Mutating a nanobody against a bacterial CPCC domain protein

The target is a bacterial cysteine-rich CPCC domain-containing protein, possibly a single domain of it: MKEHNCRVCGLDIEDKPWGEDEKCPTYEVCLCCGVEFGNEDYTIESTKEYRKQWIKKGCLWFNSKKKPENWNFEEQMLDIPVEYK

The starting binder is a nanobody, numbered sequentially rather than by an antibody scheme: QWQLVESGGGLVQAGGSLRLSCTASGRSFLIHSAGWYRQTAGNEREWVAYIRFLGKADYADSVKGRFTISRDNAKNTVYLQMNSLKPEDTAVYYCAAKVVITVTRGTARLEDSWGQGTPVTVSS

Here is the predicted structure of the unmutated complex.
Amino acid sequence: MKEHNCRVCGLDIEDKPWGEDEKCPTYEVCLCCGVEFGNEDYTIESTKEYRKQWIKKGCLWFNSKKKPENWNFEEQMLDIPVEYK
Amino acid sequence: QWQLVESGGGLVQAGGSLRLSCTASGRSFLIHSAGWYRQTAGNEREWVAYIRFLGKADYADSVKGRFTISRDNAKNTVYLQMNSLKPEDTAVYYCAAKVVITVTRGTARLEDSWGQGTPVTVSS
Repeated sequence: MKEHNCRVCGLDIEDKPWGEDEKCPTYEVCLCCGVEFGNEDYTIESTKEYRKQWIKKGCLWFNSKKKPENWNFEEQMLDIPVEYK
Repeated sequence: QWQLVESGGGLVQAGGSLRLSCTASGRSFLIHSAGWYRQTAGNEREWVAYIRFLGKADYADSVKGRFTISRDNAKNTVYLQMNSLKPEDTAVYYCAAKVVITVTRGTARLEDSWGQGTPVTVSS
């Protein structure tokens, strides 16, 4: 569900990063891509630019200790909300 | 408990260089983004430079071209390289960072934190 997924990287998140109506960001950060919800993912354009830079840097996890052992980049990208792909 | 720790300050002649470091010590709390600020006696703290998680940096006009902010995420450390120093750069330099305080499924909550400051004196 897009309401539980990071706009940048598709990570499934316990709390809705943009609230119930996708308008109220939590201002927390994604453990995968490091985006701050409400900042770099504010617009479709800024989201895509942050993703581009994150991919260019090698898709590094912000908190590497939380990275799943069999993490698959392409599979996670499928979970990006469609408007932000 | 943890805190931000600055190092690398000191006395230097005009035209010289110093490299400041800032790291979170005590616990393994990650620095998400960070900046450097400076303060002279009787004045408010002045923003100097800021670096985001992916490395994008911004600078105050007064230091552009002379100062470079960088980060080494493996060492959880942020640096300020100060070149072509001028007497007006004399100040106490503070590191300020957004540091992880809580981790949940998929997210981290951040808190703003400040170091104790490191004095820099640039003599003419």

Every structure and binding outcome here is a computed prediction, and none has been measured.

The first trial combines the binder mutations p.Phe53Glu and p.Lys98Arg. Phe53, in CDR2, lies against the target's Cys33, Gly34 and Phe62, while Lys98, in CDR3, forms a salt bridge with target Glu36. The pair is predicted to be deleterious, so the starting design remains the running best. Arg98 keeps the bridge, but Glu53 touches only target Phe62. A carboxylate is probably a poor substitute for a ring on this largely nonpolar patch, although the two mutations are not separated.

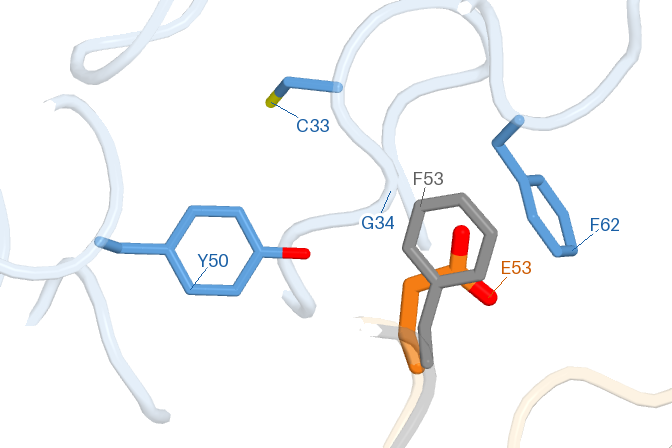
The p.Phe53Glu site, with the old side chain in gray, the new one in orange, and target Cys33, Gly34, Tyr50 and Phe62 in blue. Only one of the repeated predictions is pictured each time, with dashes for its possible hydrogen bonds; the text follows the consensus of the predictions, so the two can differ.

Trial 2 makes p.Arg105His in CDR3. Arg105 forms a salt bridge with target Asp12 and rests against target Glu14, with a hydrogen bond between their backbones. The change is predicted to be neutral and is not kept. His105 loses the bridge, retains the Glu14 interactions and adds contact with target Ile13. The charge pair therefore seems replaceable, at least while the backbone bond holds.

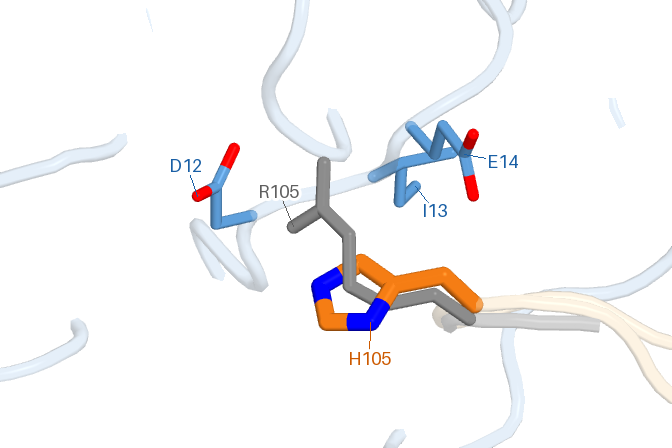
The p.Arg105His site beside target Asp12, Ile13 and Glu14.

Trial 3 introduces p.Gly106Ala at a CDR3 glycine whose backbone hydrogen-bonds to that of target Leu31. Predicted affinity is about the same, and glycine stays. Ala106 preserves the bond and touches target Ile13. Elsewhere, binder Arg52 gains a salt bridge with target Glu40 while some packing contacts come and go. There appears to be room for a methyl group, but no net reward for it.

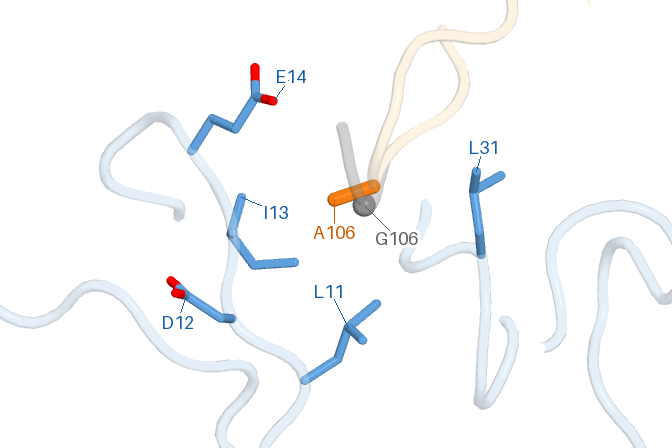
The p.Gly106Ala site with target Leu11, Ile13 and Leu31.

Trial 4 pairs p.Phe53Trp with p.Leu54Trp in CDR2. Binder Phe53 covers target Cys33, Gly34 and Phe62, and binder Leu54 meets the target's helical residues Tyr50, Gln53 and Trp54. The predicted effect is negative, and both are dropped. The new Trp53 additionally reaches target Trp54, Leu60 and Trp61 and hydrogen-bonds to target Tyr50, whereas the binder's Trp54 touches only target Gln53 and Lys57. Adjacent indoles may be too bulky to preserve the fit that leucine has against the helix.

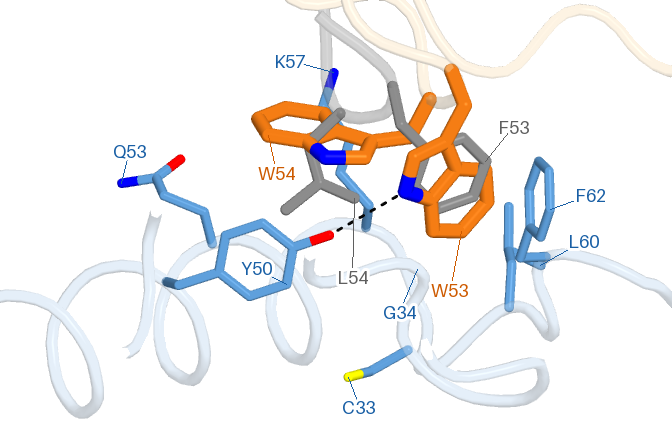
The p.Phe53Trp and p.Leu54Trp sites near target Tyr50, Gln53, Lys57, Leu60 and Phe62.

Trial 5 brings together p.His32Trp and p.Thr107Tyr. His32, in CDR1, contacts target Val29 and Phe62 and hydrogen-bonds to the backbone of target Gly34. Thr107, in CDR3, sits against target Ile13, Glu28 and Phe37, with a hydrogen bond to Glu28. Predicted affinity is lower, so neither is kept. Trp32 retains the old contacts and adds target Glu36, which loses its salt bridge with binder Lys98. Tyr107 leaves target Phe37 and switches its hydrogen bond to target Asp15. Crowding by either larger ring could be responsible.

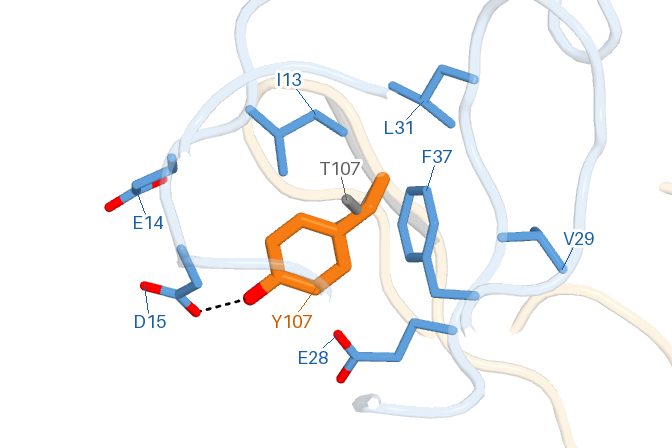
The p.Thr107Tyr site among target Ile13, Asp15, Glu28 and Phe37.

Trial 6 makes p.Thr107Ala, replacing the same threonine that touches target Ile13 and Phe37 and hydrogen-bonds to target Glu28. The mutation is predicted to be beneficial, and this design becomes the running best. Ala107 contacts only target Glu28, without the hydrogen bond, so the contacts alone do not explain the gain. One possibility is that a small side chain lets the neighbouring binder residues, Gly106 and Ala108, pair more comfortably with the target backbone.

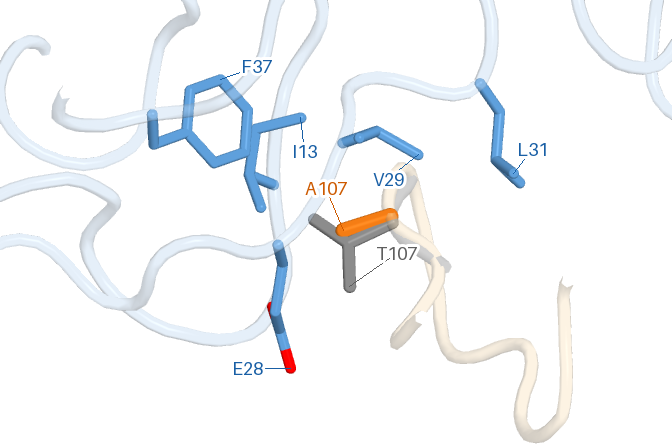
The p.Thr107Ala site with target Ile13, Glu28, Val29 and Phe37.

Trial 7 applies p.Phe53Tyr, adding a hydroxyl to the ring that meets target Cys33, Gly34 and Phe62. The predicted effect is neutral, leaving the running best unchanged. Tyr53 stays against target Gly34 and Phe62 but loses Cys33, which suggests that either ring serves about equally well.

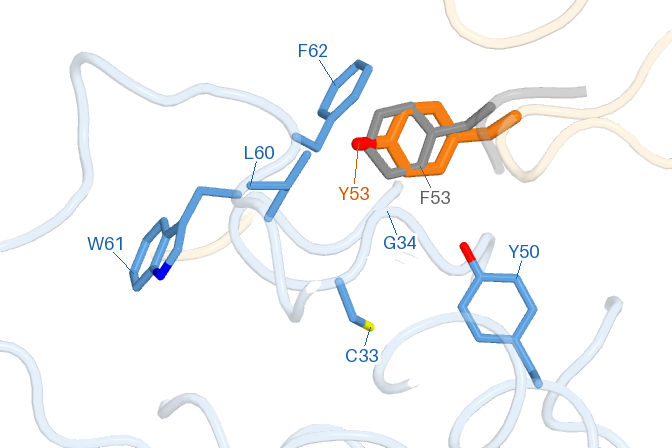
The p.Phe53Tyr site facing target Cys33, Gly34 and Phe62.

Trial 8 combines p.Phe53Trp and p.Ala107Met. Phe53 lies on target Cys33, Gly34 and Phe62, and Ala107 touches target Glu28. Predicted affinity is much lower, and the pair is discarded. Trp53 contacts target Gly34, Trp61 and Phe62 and hydrogen-bonds to the backbone of target Cys33. Met107 spreads across target Ile13, Asp15, Glu28 and Phe37. Extra contact need not mean a better fit, and bulk at either site may strain the surrounding interface.

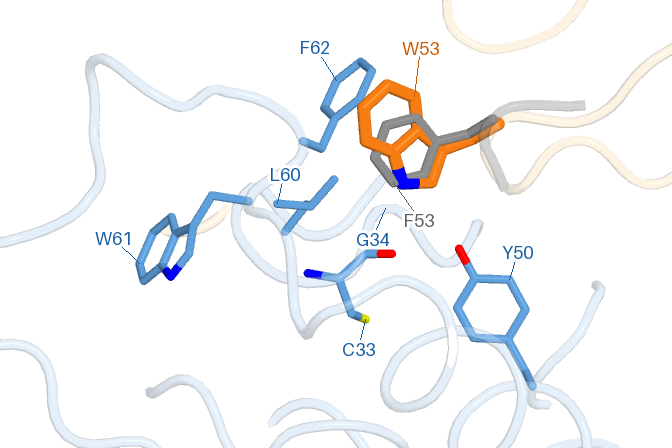
The p.Phe53Trp site beside target Cys33, Gly34, Trp61 and Phe62.

Trial 9 tests p.Ala107Gln alone, at the alanine that touches target Glu28. The change is predicted to be deleterious, so alanine stays. Gln107 reaches target Ile13 and Asp15 and hydrogen-bonds to both Asp15 and Glu28 of the target. Those bonds may not repay the cost of confining a long polar side chain and removing its water. Together with the threonine result, this points to a preference for a small residue at binder position 107.

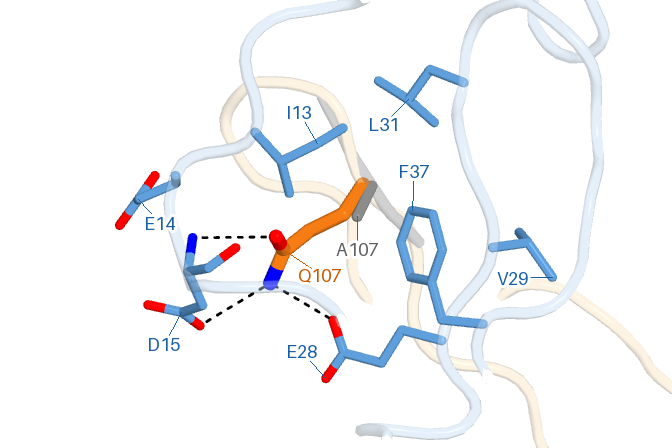
The p.Ala107Gln site among target Ile13, Asp15 and Glu28.

Trial 10 joins p.Arg105Lys with p.Ala108Tyr. Arg105 engages target Asp12 and Glu14, and Ala108 makes a backbone hydrogen bond with Val29 in a target strand. The predicted effect is strongly negative, and neither is retained. Lys105 holds target Glu14 but loses the Asp12 salt bridge. Tyr108 keeps its backbone bond and reaches target Leu31, Phe62 and Asn63, hydrogen-bonding to the last, while binder Val103 loses contact with target Leu31. Since His105 gives up the same bridge at no predicted cost, crowding by tyrosine is a plausible, though unisolated, cause.

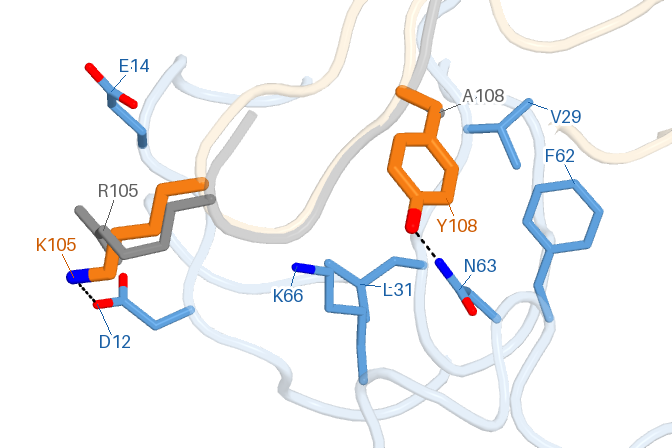
The p.Arg105Lys and p.Ala108Tyr sites with target Asp12, Glu14, Val29, Leu31 and Asn63.

Trial 11 combines p.His32Gln and p.Phe53Tyr. His32 touches target Val29 and Phe62 and hydrogen-bonds to target Gly34, while Phe53 covers target Cys33, Gly34 and Phe62. Predicted affinity is higher, and both mutations enter the running best. Gln32 reproduces the histidine's contacts, and Tyr53 again lets go of target Cys33. Elsewhere, binder Arg52 gains a salt bridge with target Glu40, binder Leu54 reaches target Lys57, and binder Lys98 settles against target Glu36, although binder Val103 slips away from target Leu31. Because p.Phe53Tyr alone is predicted to be neutral, the gain likely comes from glutamine or its pairing with tyrosine. A flexible amide may keep the hydrogen bond while letting nearby residues adjust.

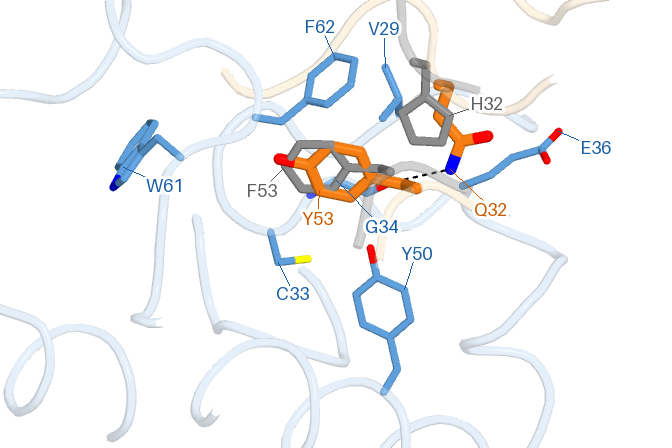
The p.His32Gln and p.Phe53Tyr sites near target Val29, Gly34, Glu36 and Phe62.

Trial 12 makes p.Arg105Asn and p.Arg109Asn in CDR3. Arg105 has its salt bridge to target Asp12 and backbone bonds to target Glu14, and Arg109 leans on target Glu28. The pair is predicted to be strongly deleterious and is set aside. Asn105 only grazes target Leu31, and Asn109 scarcely reaches target Glu28. Removing both positive charges beside an acidic surface may loosen the loop, which here also loses the backbone bond that histidine and lysine preserve.

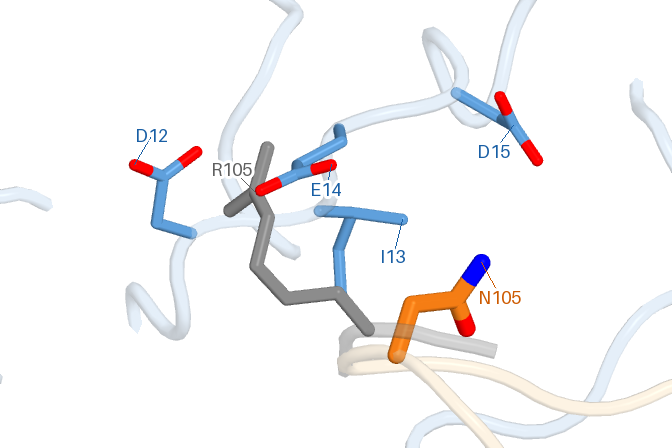
The p.Arg105Asn site alongside target Asp12, Ile13, Glu14 and Asp15.

Trial 13 pairs p.Gly106Ser with p.Ala108Leu, at residues whose backbones bond to target Leu31 and Val29, respectively. Predicted affinity is far lower, so the running best stands. Both bonds disappear: Ser106 merely brushes target Glu14 and Asp15, and Leu108 rests on target Val29 and Leu31. Binder Arg105 also loses its salt bridge and its backbone pairing. The larger side chains probably push the loop out of position, though their separate shares are unknown.

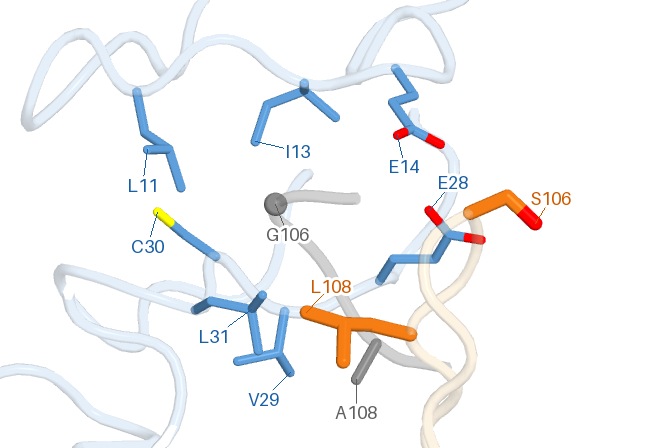
The p.Gly106Ser and p.Ala108Leu sites with target Glu14, Val29 and Leu31.

Trial 14 introduces p.Leu30Tyr and p.Ala107Gly. Leu30, in CDR1, contacts target Phe62 and Asn63, and Ala107 meets target Glu28. The predicted effect is strongly negative, and both are dropped. The variant cannot be placed reliably on the target, so no contacts explain the result. Tyrosine might be too large, or glycine might make CDR3 too flexible.

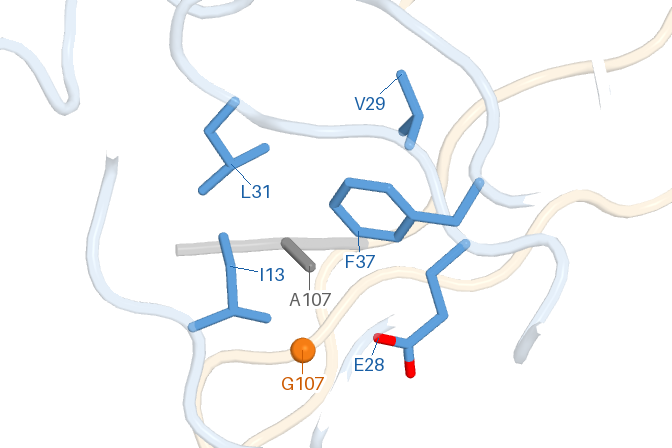
The p.Ala107Gly site laid onto the earlier design's pose, near target Ile13, Glu28 and Phe37.

Trial 15 makes p.Lys98Pro, replacing the lysine that lies against target Glu36 and forms a salt bridge with it. The mutation is predicted to be deleterious, and lysine stays. Pro98 has no consistent contact with the target. Binder Ser28 and Phe29 pick up contacts, while binder Leu30, Val100 and Arg109 lose some. The missing charge pair and proline's constraint on the backbone could both contribute.

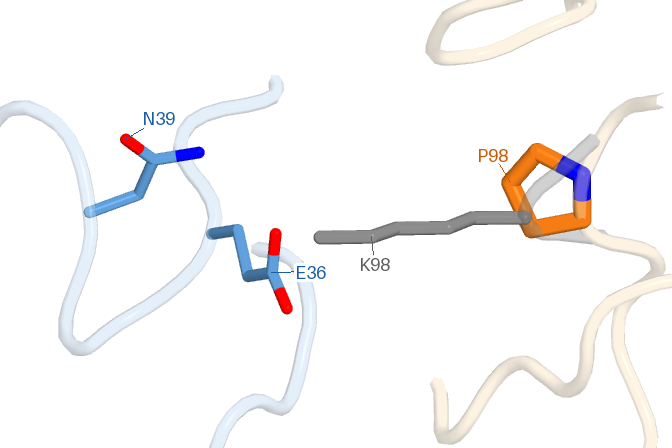
The p.Lys98Pro site opposite target Glu36 and Asn39.

Trial 16 combines p.Ala108Arg and p.Leu110Tyr in CDR3. Ala108 bonds to the backbone of target Val29, and Leu110 touches target Val29 and Glu36. Predicted affinity is much lower, and neither is carried forward. No dependable binding geometry emerges, so any explanation is tentative. Added bulk beside the target strand would fit the other trials that enlarge binder Ala108.

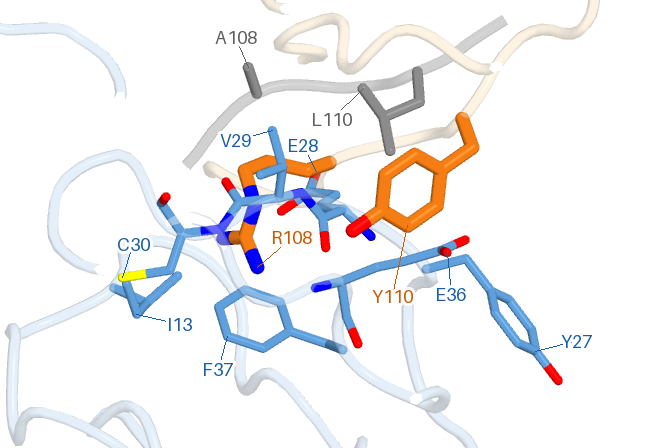
The p.Ala108Arg and p.Leu110Tyr sites overlaid on the earlier design's pose, with target Tyr27, Val29 and Glu36.

Trial 17 pairs p.Val100Ala with p.Val103Tyr, also in CDR3. Val100 contacts target Phe62, while Val103 only skims target Leu31 and Lys66. The predicted effect is positive, and both join the running best. Ala100 still touches target Phe62. Tyr103 lies against target Leu31 and Lys66 and hydrogen-bonds to target Asn63, and binder Thr104 gains contact with target Glu14. Tyrosine plausibly spans a gap that valine cannot, with alanine perhaps making room, but neither is tested alone.

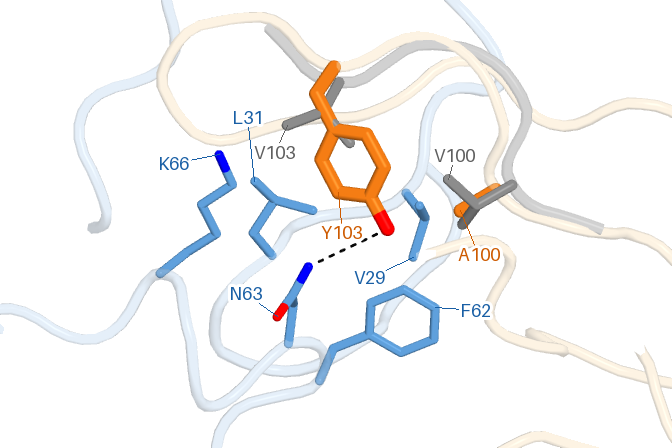
The p.Val100Ala and p.Val103Tyr sites near target Leu31, Phe62, Asn63 and Lys66.

Trial 18 makes p.Lys98Arg and p.Leu110Phe. Lys98 forms the salt bridge with target Glu36, and Leu110 rests on target Val29 and Glu36. The pair is predicted to be strongly deleterious and is not kept. Both new residues retain those partners, and binder Arg109 even gains a salt bridge with target Glu28. The contacts do not account for the loss, a reminder that conservative substitutions can carry a large predicted cost.

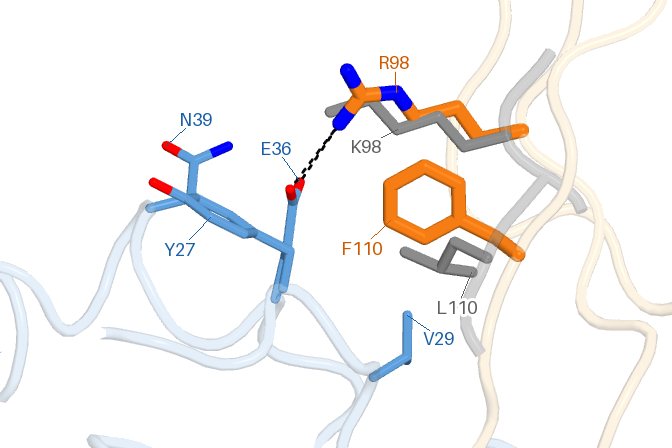
The p.Lys98Arg and p.Leu110Phe sites with target Tyr27, Val29, Glu36 and Asn39.

Trial 19 combines p.Arg52His and p.Gly106Ile. Arg52, in CDR2, forms a salt bridge with target Glu40, and Gly106 bonds to the backbone of target Leu31. Predicted affinity is far lower, and the running best is unchanged. The modelled complex is too uncertain for its contacts to be read. A branched side chain might obstruct backbone pairing, and a mostly uncharged histidine would be a poor salt-bridge partner.

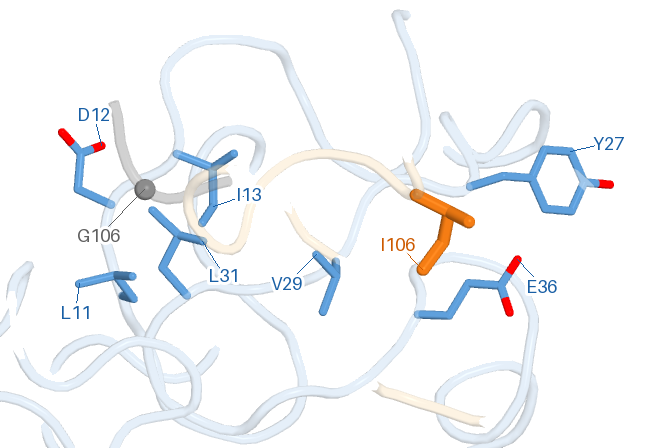
The p.Gly106Ile site placed on the earlier design's pose, near target Leu11, Ile13, Val29 and Leu31.

The overall best design, from trial 17, carries p.His32Gln, p.Phe53Tyr, p.Val100Ala, p.Val103Tyr and p.Thr107Ala. Its interface is confidently modelled, and its predicted affinity is much higher than that of the starting design. Its sequence is: QWQLVESGGGLVQAGGSLRLSCTASGRSFLIQSAGWYRQTAGNEREWVAYIRYLGKADYADSVKGRFTISRDNAKNTVYLQMNSLKPEDTAVYYCAAKVAITYTRGAARLEDSWGQGTPVTVSS

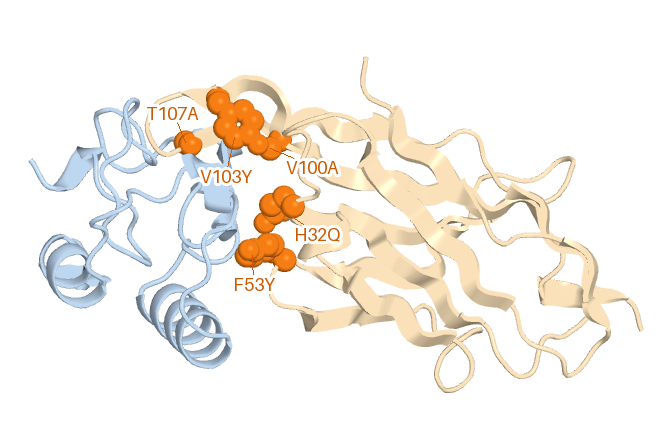
The whole final complex, with the target in pale blue, the binder in pale orange and the side chains that differ from the start as orange spheres.

Against this target, the predictions favor a CDR3 whose backbone can lie close to the surface, with binder residues 105, 106 and 108 hydrogen-bonded to target Glu14, Leu31 and Val29. Small side chains suit the stretch from 106 to 108: glycine or alanine at 106, and alanine at 107 and 108. Around it, binder Arg52, Lys98 and Arg105 complement target Glu40, Glu36 and Asp12, though histidine is tolerated at 105.

Target Phe62 is the other focus, surrounded by the binder's Leu30, Gln32, Ala100 and a tyrosine or phenylalanine at 53. Leucine remains the preferred residue at binder position 54, against the target helix, and at 110, against target Val29 and Glu36. The favored place for a new ring is binder position 103, where tyrosine, accompanied by Ala100, reaches target Leu31, Asn63 and Lys66.

The predictions disfavor glutamine at binder position 107 and proline at 98, each tested alone. Paired mutations, where the cause is less certain, also argue against bulky residues at 106 to 108, glycine at 107, tryptophan at 32, 53 or 54, glutamate at 53, arginine at 98, aromatic residues at 30 or 110, and removing both Arg105 and Arg109. Overall, they favor preserving the close backbone fit over adding side-chain contacts beside it.